Binding a bacterial monothiol glutaredoxin

The target is a Grx4-family monothiol glutaredoxin from a Marinimicrobia bacterium. Its site combines a loop, a stretch of strand and neighboring helices.

The target sequence: MVFIKGTKEMPMCGFSATVVNILNMYNLDYEFTNVLEDPNIRLKLSEFSNWPTIPQLFHNGELIGGCDITVELHNSGELKKIFEQ

The starting design, a helical minibinder of 70 residues: NREERALRRTLNDPEFRKKLPPYLIGYLERYQRQLSAAKEPSERRRILRLYRSMIRQMRKDPDFFIKQAQ

Folding the sequences together gives this model.
Amino acid sequence: MVFIKGTKEMPMCGFSATVVNILNMYNLDYEFTNVLEDPNIRLKLSEFSNWPTIPQLFHNGELIGGCDITVELHNSGELKKIFEQ
Amino acid sequence: NREERALRRTLNDPEFRKKLPPYLIGYLERYQRQLSAAKEPSERRRILRLYRSMIRQMRKDPDFFIKQAQ
Repeated sequence: MVFIKGTKEMPMCGFSATVVNILNMYNLDYEFTNVLEDPNIRLKLSEFSNWPTIPQLFHNGELIGGCDITVELHNSGELKKIFEQ
Repeated sequence: NREERALRRTLNDPEFRKKLPPYLIGYLERYQRQLSAAKEPSERRRILRLYRSMIRQMRKDPDFFIKQAQ
């Protein structure tokens, strides 16, 4: 699950677009939530995850990170290992 | 552990705290509490990534979280 601004087809911010582009490289069947559809989603998400910004990438129900962490893990090869778990 | 103590020293540094947006203080302090309570190594690694990332991003661009959280 990834929480983004916009959709997988039309991300509405550069940070969300970056995460979506990375995820598309892994040939994953992933779900998304567009937080712009309901402002309560973003508020509840920040409280749940203890992270204040969008995007947010979840794996097995736990926050992996936002844009910076996703890029870092992708470039190191660690993101591939996380998805294979 | 050493990394956890280093992050805590950064949070307590007066020069760092001057530049810290006030609303992030709660987030960073919650990371410290989560690390103290975490029993599983994978959970500790996940929380440490978030903690490090927040501090690193603040040092790189102090306005990032202000602009993105608004």

The structures and binding effects described here, however plausible, are computed rather than measured.

At the start, binder helix 3 lies against the target's N50, W51 and P52 loop. Helix 4 spans target W51, E62, L63 and I69, and helix 5 reaches target F15 and T53. Each variant is made from, and compared with, the working design, meaning the best so far.

The binder is altered by Y31H/R46W/A69E, and its predicted grip is greatly loosened. Originally, Y31 hydrogen-bonds to the backbone of target N50, R46 forms a salt bridge with target E62, and A69 only grazes the site. The variant has no reliable pose, so the cause is uncertain.

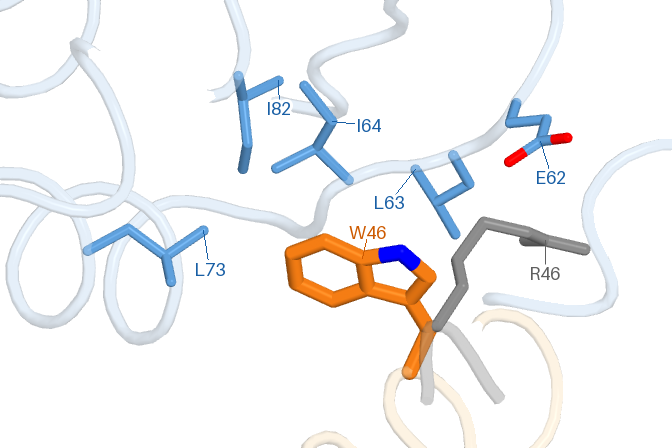
R46W is shown near target E62 and L63, with the old side chain gray, the new one orange and target residues blue. The close-ups each come from a single predicted structure, whose polar contacts are dashed; the text follows the consensus of the predictions, so the two can differ.

The E43D/R46M/A69V variant is predicted to engage the target far less strongly, and it cannot be placed with confidence. Binder E43 and A69 have little contact to lose, so suspicion falls on R46M, which removes the charge that pairs with target E62.

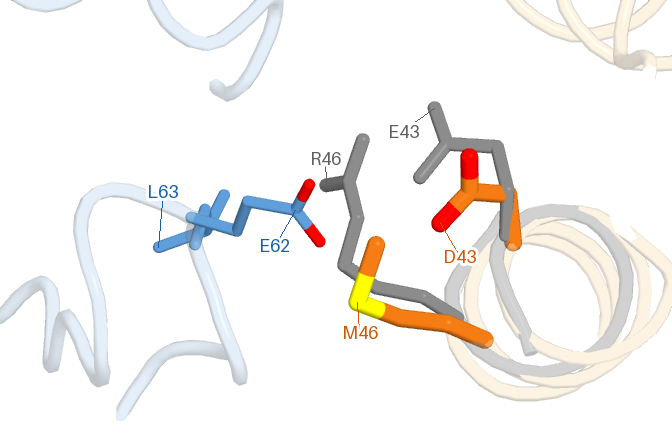
R46M and E43D are overlaid on the earlier pose near target E62 and L63.

Our model suggests that Q34F/R49Q/S53T severely hinders recognition, leaving no dependable pose. Binder Q34 is peripheral, whereas R49 and S53 rest against target I69. Shortening one and branching the other may disturb the seating of helix 4.

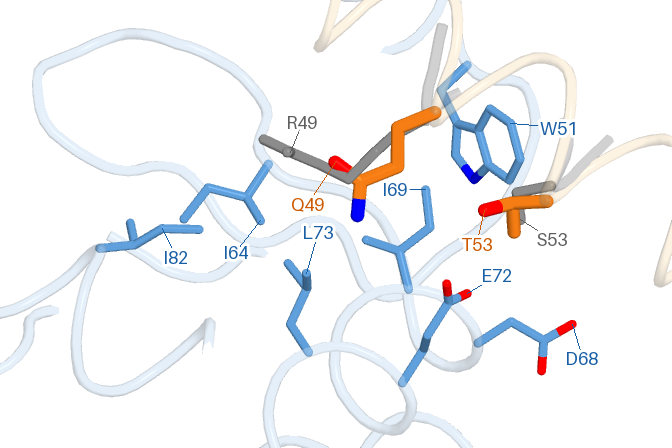
R49Q and S53T are overlaid on the earlier pose near target I69 and L73.

With Y31F/L50P, the modelled grip is much looser and the placement uncertain. Phenylalanine lacks the hydroxyl that Y31 offers target N50. Proline replaces a leucine nestled against target W51, L63 and I69, and probably distorts helix 4 too.

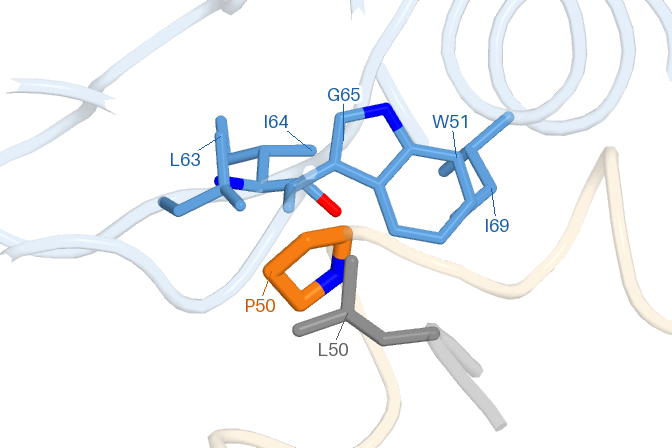
L50P is overlaid on the earlier pose near target W51, L63 and I69.

The Y31M/Q68R variant is expected to engage the target less strongly. M31 trades the hydrogen bond to target N50 for packing against target W51. R68 keeps the glutamine's contacts and adds a hydrogen bond to the backbone of target I54. An added bond is thus no guarantee of improvement, though neither substitution can be blamed alone.

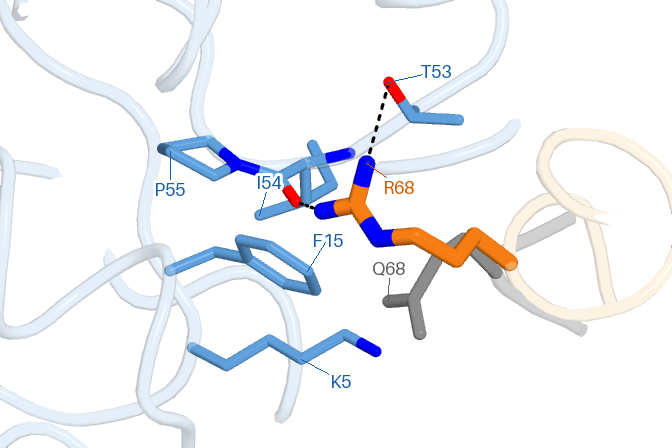
Q68R is shown with target F15, T53 and I54.

Our model suggests that S42R has little effect on recognition. The serine, in helix 4, has no stable partner, and the arginine merely brushes target Q85, while binder R46 loses its salt bridge to target E62. The starting sequence remains the working design.

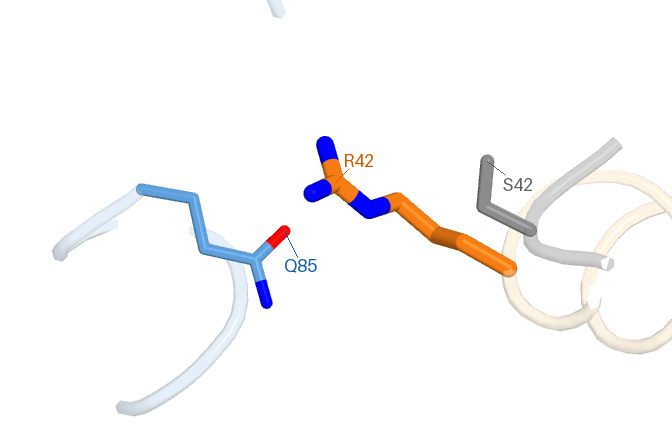
S42R is shown with target Q85.

The binder is altered by L50G, and its predicted grip loosens sharply, with no trustworthy pose. This single substitution shows that L50 matters. Glycine probably leaves a gap against the hydrophobic target residues W51, L63 and I69, and its flexibility may also weaken the helix.

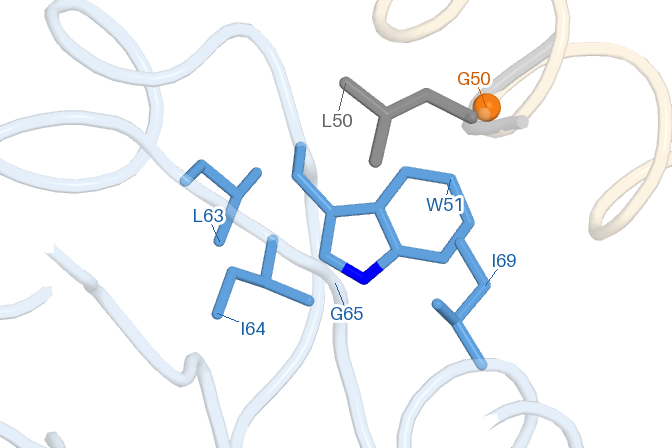
L50G is overlaid on the earlier pose near target W51, L63 and I69.

The L24V/Y27V variant is predicted to engage the target far less strongly and has no clear placement. In helix 3, L24 skims target P52, while Y27 covers target N50, W51 and P52. Valine is probably too short to replace that ring, and its branched shape suits helices poorly.

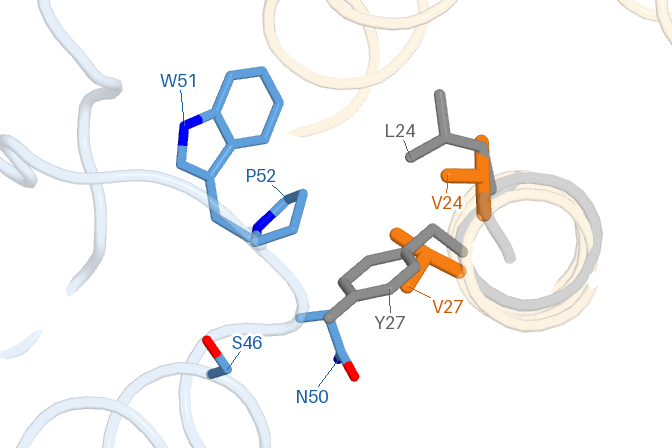
Y27V and L24V are shown with target N50, W51 and P52.

Our model suggests that S42R/Q68N enhances recognition. In helix 5, the shorter N68 keeps contact with target T53 but gives up target F15, and the backbone hydrogen bond to target R42 passes to binder Q70. Since S42R alone changes little, Q68N probably supplies the gain, perhaps by letting the binder's tail settle differently. Both substitutions enter the working design.

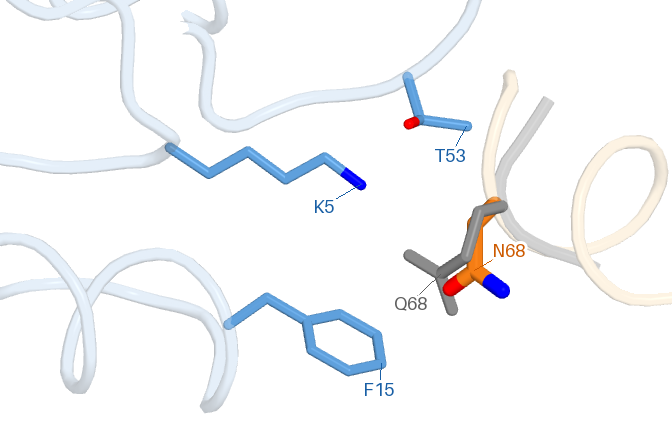
Q68N is shown with target F15 and T53.

With Y27D, the computed grip is loosened. Tyrosine lies across the target loop and here also hydrogen-bonds to target S46, whereas aspartate scarcely reaches target N50 and P52. Binder Y31 gains contact with target W51 and binder R46 regains its salt bridge, but these apparently cannot replace the ring.

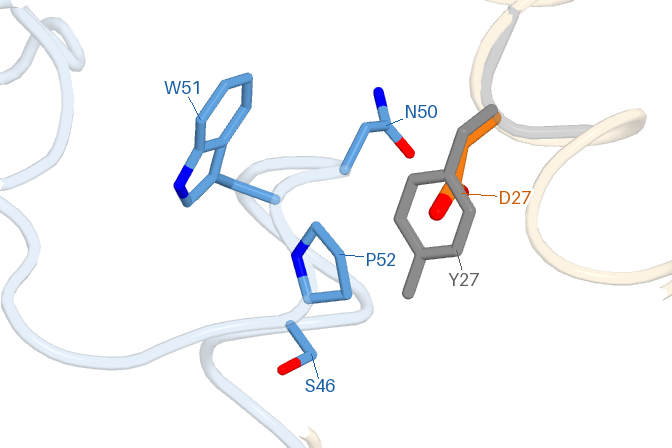
Y27D is shown with target S46, N50, W51 and P52.

The K18A/Y31M/F64G variant is predicted to engage the target far more strongly, and it becomes the working design. M31 again exchanges target N50 for W51, whose flat ring suits a flexible, sulfur-containing side chain. G64 gives up target F15, and position 18, in helix 2, has no lasting contact either way. Elsewhere, binder L24 settles against target P52 and binder R49 pairs with target E78, although binder R46 and F65 lose some packing. Y31M also appears in an earlier losing variant, so the credit belongs to the combination.

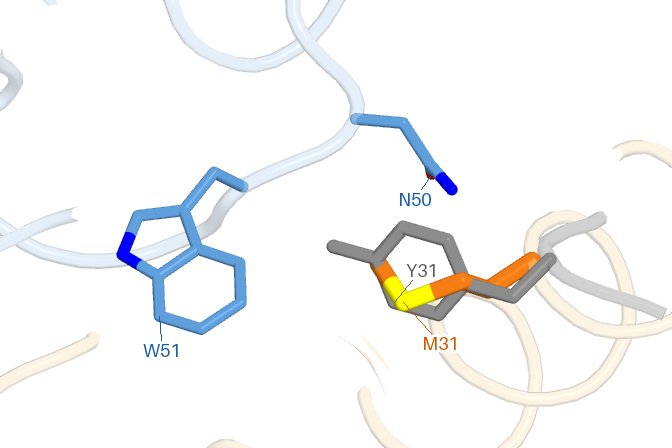
Y31M is shown with target N50 and W51.

Our model suggests that the reversal R42S leaves recognition about the same. Neither residue holds a steady contact here, and restoring the salt bridge between binder R46 and target E62 brings no evident gain. The working design keeps its arginine.

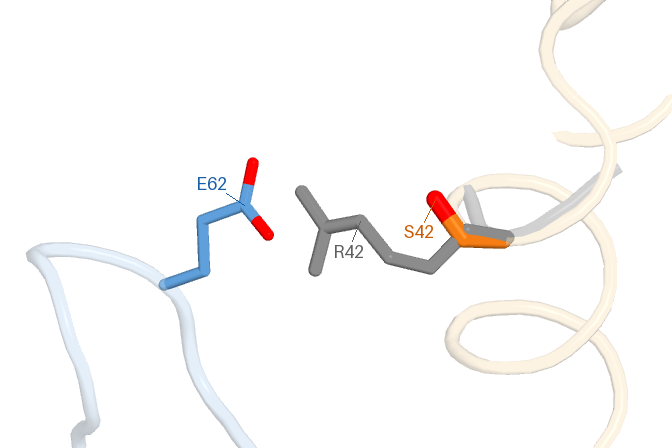
R42S is shown with target E62.

The binder is altered by Y27R/M31R/Q34V, and its predicted grip is greatly loosened. The arginines hydrogen-bond to target S46, S49 and N50, but neither packs against target W51, and V34 loses a faint contact with target N50. New polar bonds seem a poor exchange for covering the tryptophan.

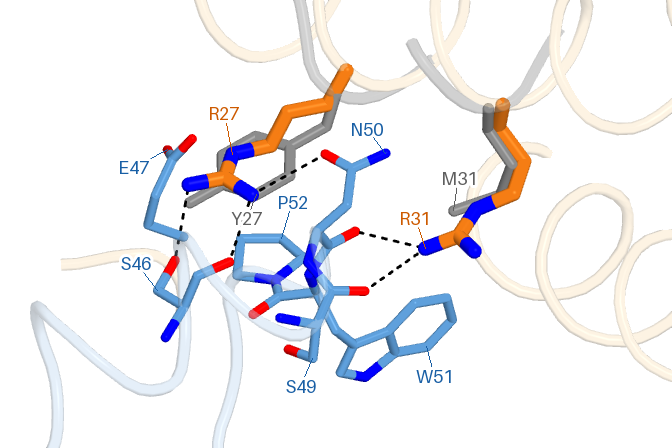
Y27R and M31R are shown with target S46, S49, N50 and W51.

The R42M/R49M/M54I variant is expected to engage the target far less strongly, and its pose is unresolved. Methionine cannot reproduce the salt bridge from binder R49 to target E78, and branched isoleucine may fit poorly where binder M54 meets target W51 and P52. These effects cannot be separated.

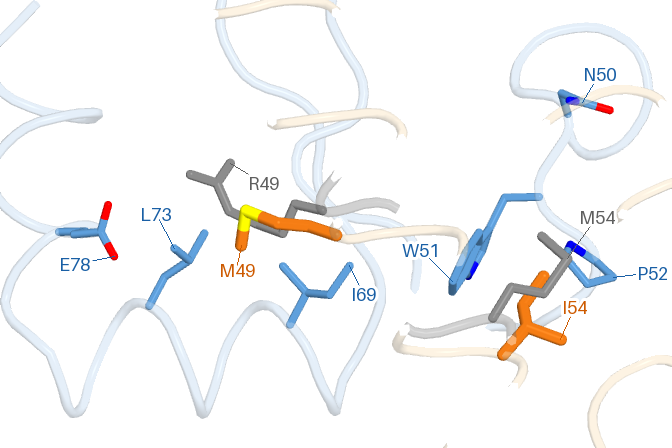
R49M and M54I are shown with target W51, P52, I69 and E78.

Our model suggests that L50F hinders recognition. The ring keeps the leucine's partners and also reaches target I64 and G65, while helix 4 gains polar contacts with target D68. However, the backbone hydrogen bond from binder Y27 to target N50 disappears. The extra bulk may shift the binder on the loop.

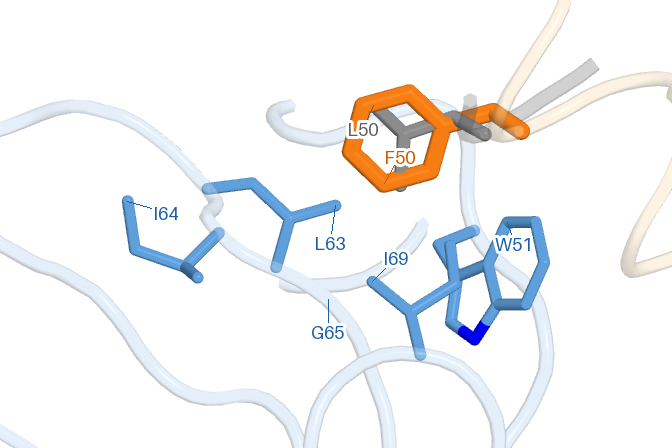
L50F is shown with target W51, L63, I64, G65 and I69.

With R59Q, the modelled grip is tightened, and the substitution joins the working design. Neither side chain at this helix 4 position touches the target consistently, so the contacts do not explain the gain.

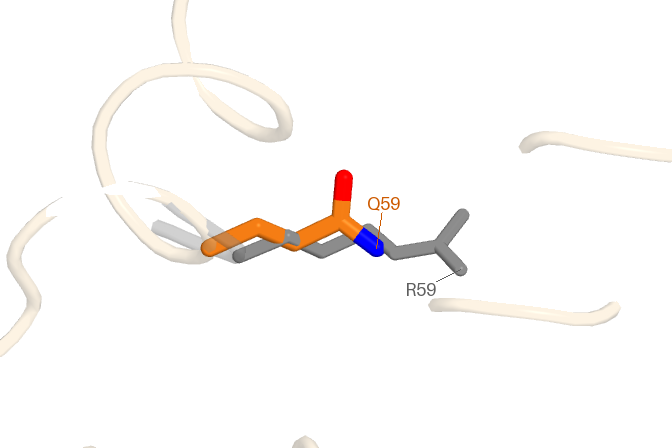
R59Q is shown, with no target residue close enough to draw.

The M31F/S53T/N68Q variant is predicted to engage the target far less strongly, without a credible pose. In the working design, M31 meets target W51, S53 meets target I69, and N68 now touches target F15 and R42. Each replacement is larger, so crowding is a possible cause.

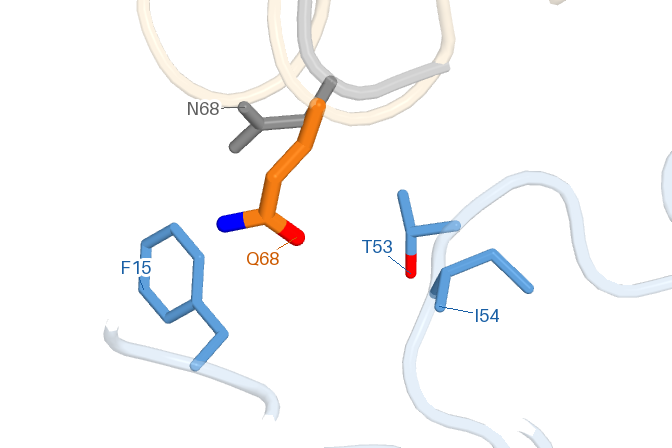
N68Q is shown with target F15, T53 and I54.

Our model suggests that Q34R/R46H/F65H severely hinders recognition. R34 finds no partner, while H46 still bonds to target E62 and L63. H65 abandons the phenylalanine's place against target P52 and T53 for target F15. Binder L50 also loses target I69, and binder R42 loses a salt bridge it has by now formed with target E62. Poorer packing across both helices may be responsible.

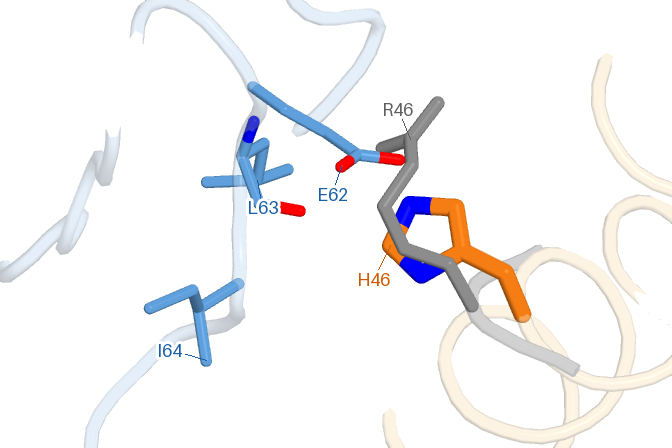
R46H is shown with target E62 and L63.

The binder is altered by R49M/L50F, and its predicted grip is greatly loosened. M49 keeps target I69 but loses target L73 and E78. F50 again spreads toward target I64 and G65, and binder Y27 again loses its backbone bond. The drop exceeds that for L50F alone, suggesting that R49 contributes, although the two backgrounds differ at position 59.

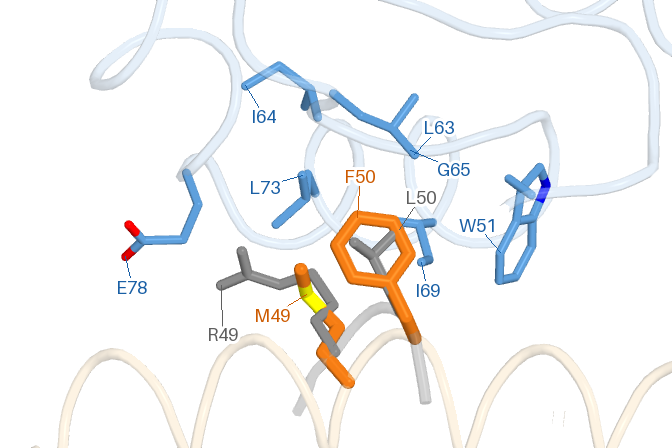
L50F and R49M are shown with target W51, I69, L73 and E78.

The best design overall carries K18A/Y31M/S42R/R59Q/F64G/Q68N. It is predicted to bind far better than the starting design, with a confidently modelled interface.

Its sequence: NREERALRRTLNDPEFRAKLPPYLIGYLERMQRQLSAAKEPRERRRILRLYRSMIRQMQKDPDGFIKNAQ

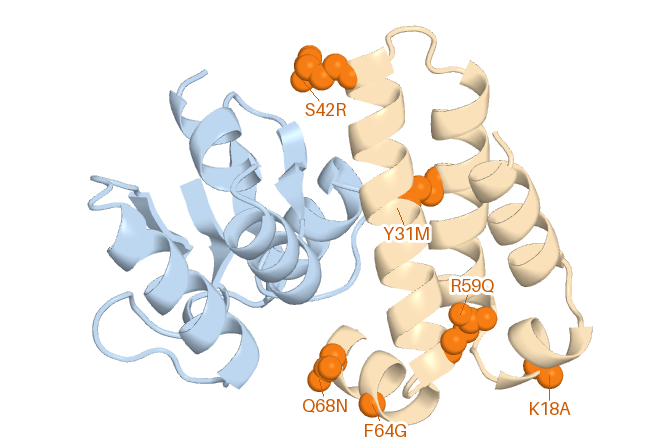
The final complex is shown with the target pale blue, the binder pale orange and side chains that differ from the start as orange spheres.

The predictions favor a binder that covers the target's W51 and P52 with well-fitted hydrophobic groups: an aromatic Y27, flexible methionines at 31 and 54, and L24 and F65 alongside. Binder position 50, facing target W51, L63 and I69, does best with leucine, glycine apparently being too small and phenylalanine too large. Around this core, they favor R49 reaching over target L73 to E78, R46 beside target E62, a small S53 against target I69, and a short, polar N68. They disfavor small or charged residues at binder position 27, glycine or proline at 50, and trading the packing on target W51 for extra hydrogen bonds. The evidence is most direct for positions 27 and 50, since most other preferences rest on substitutions made together.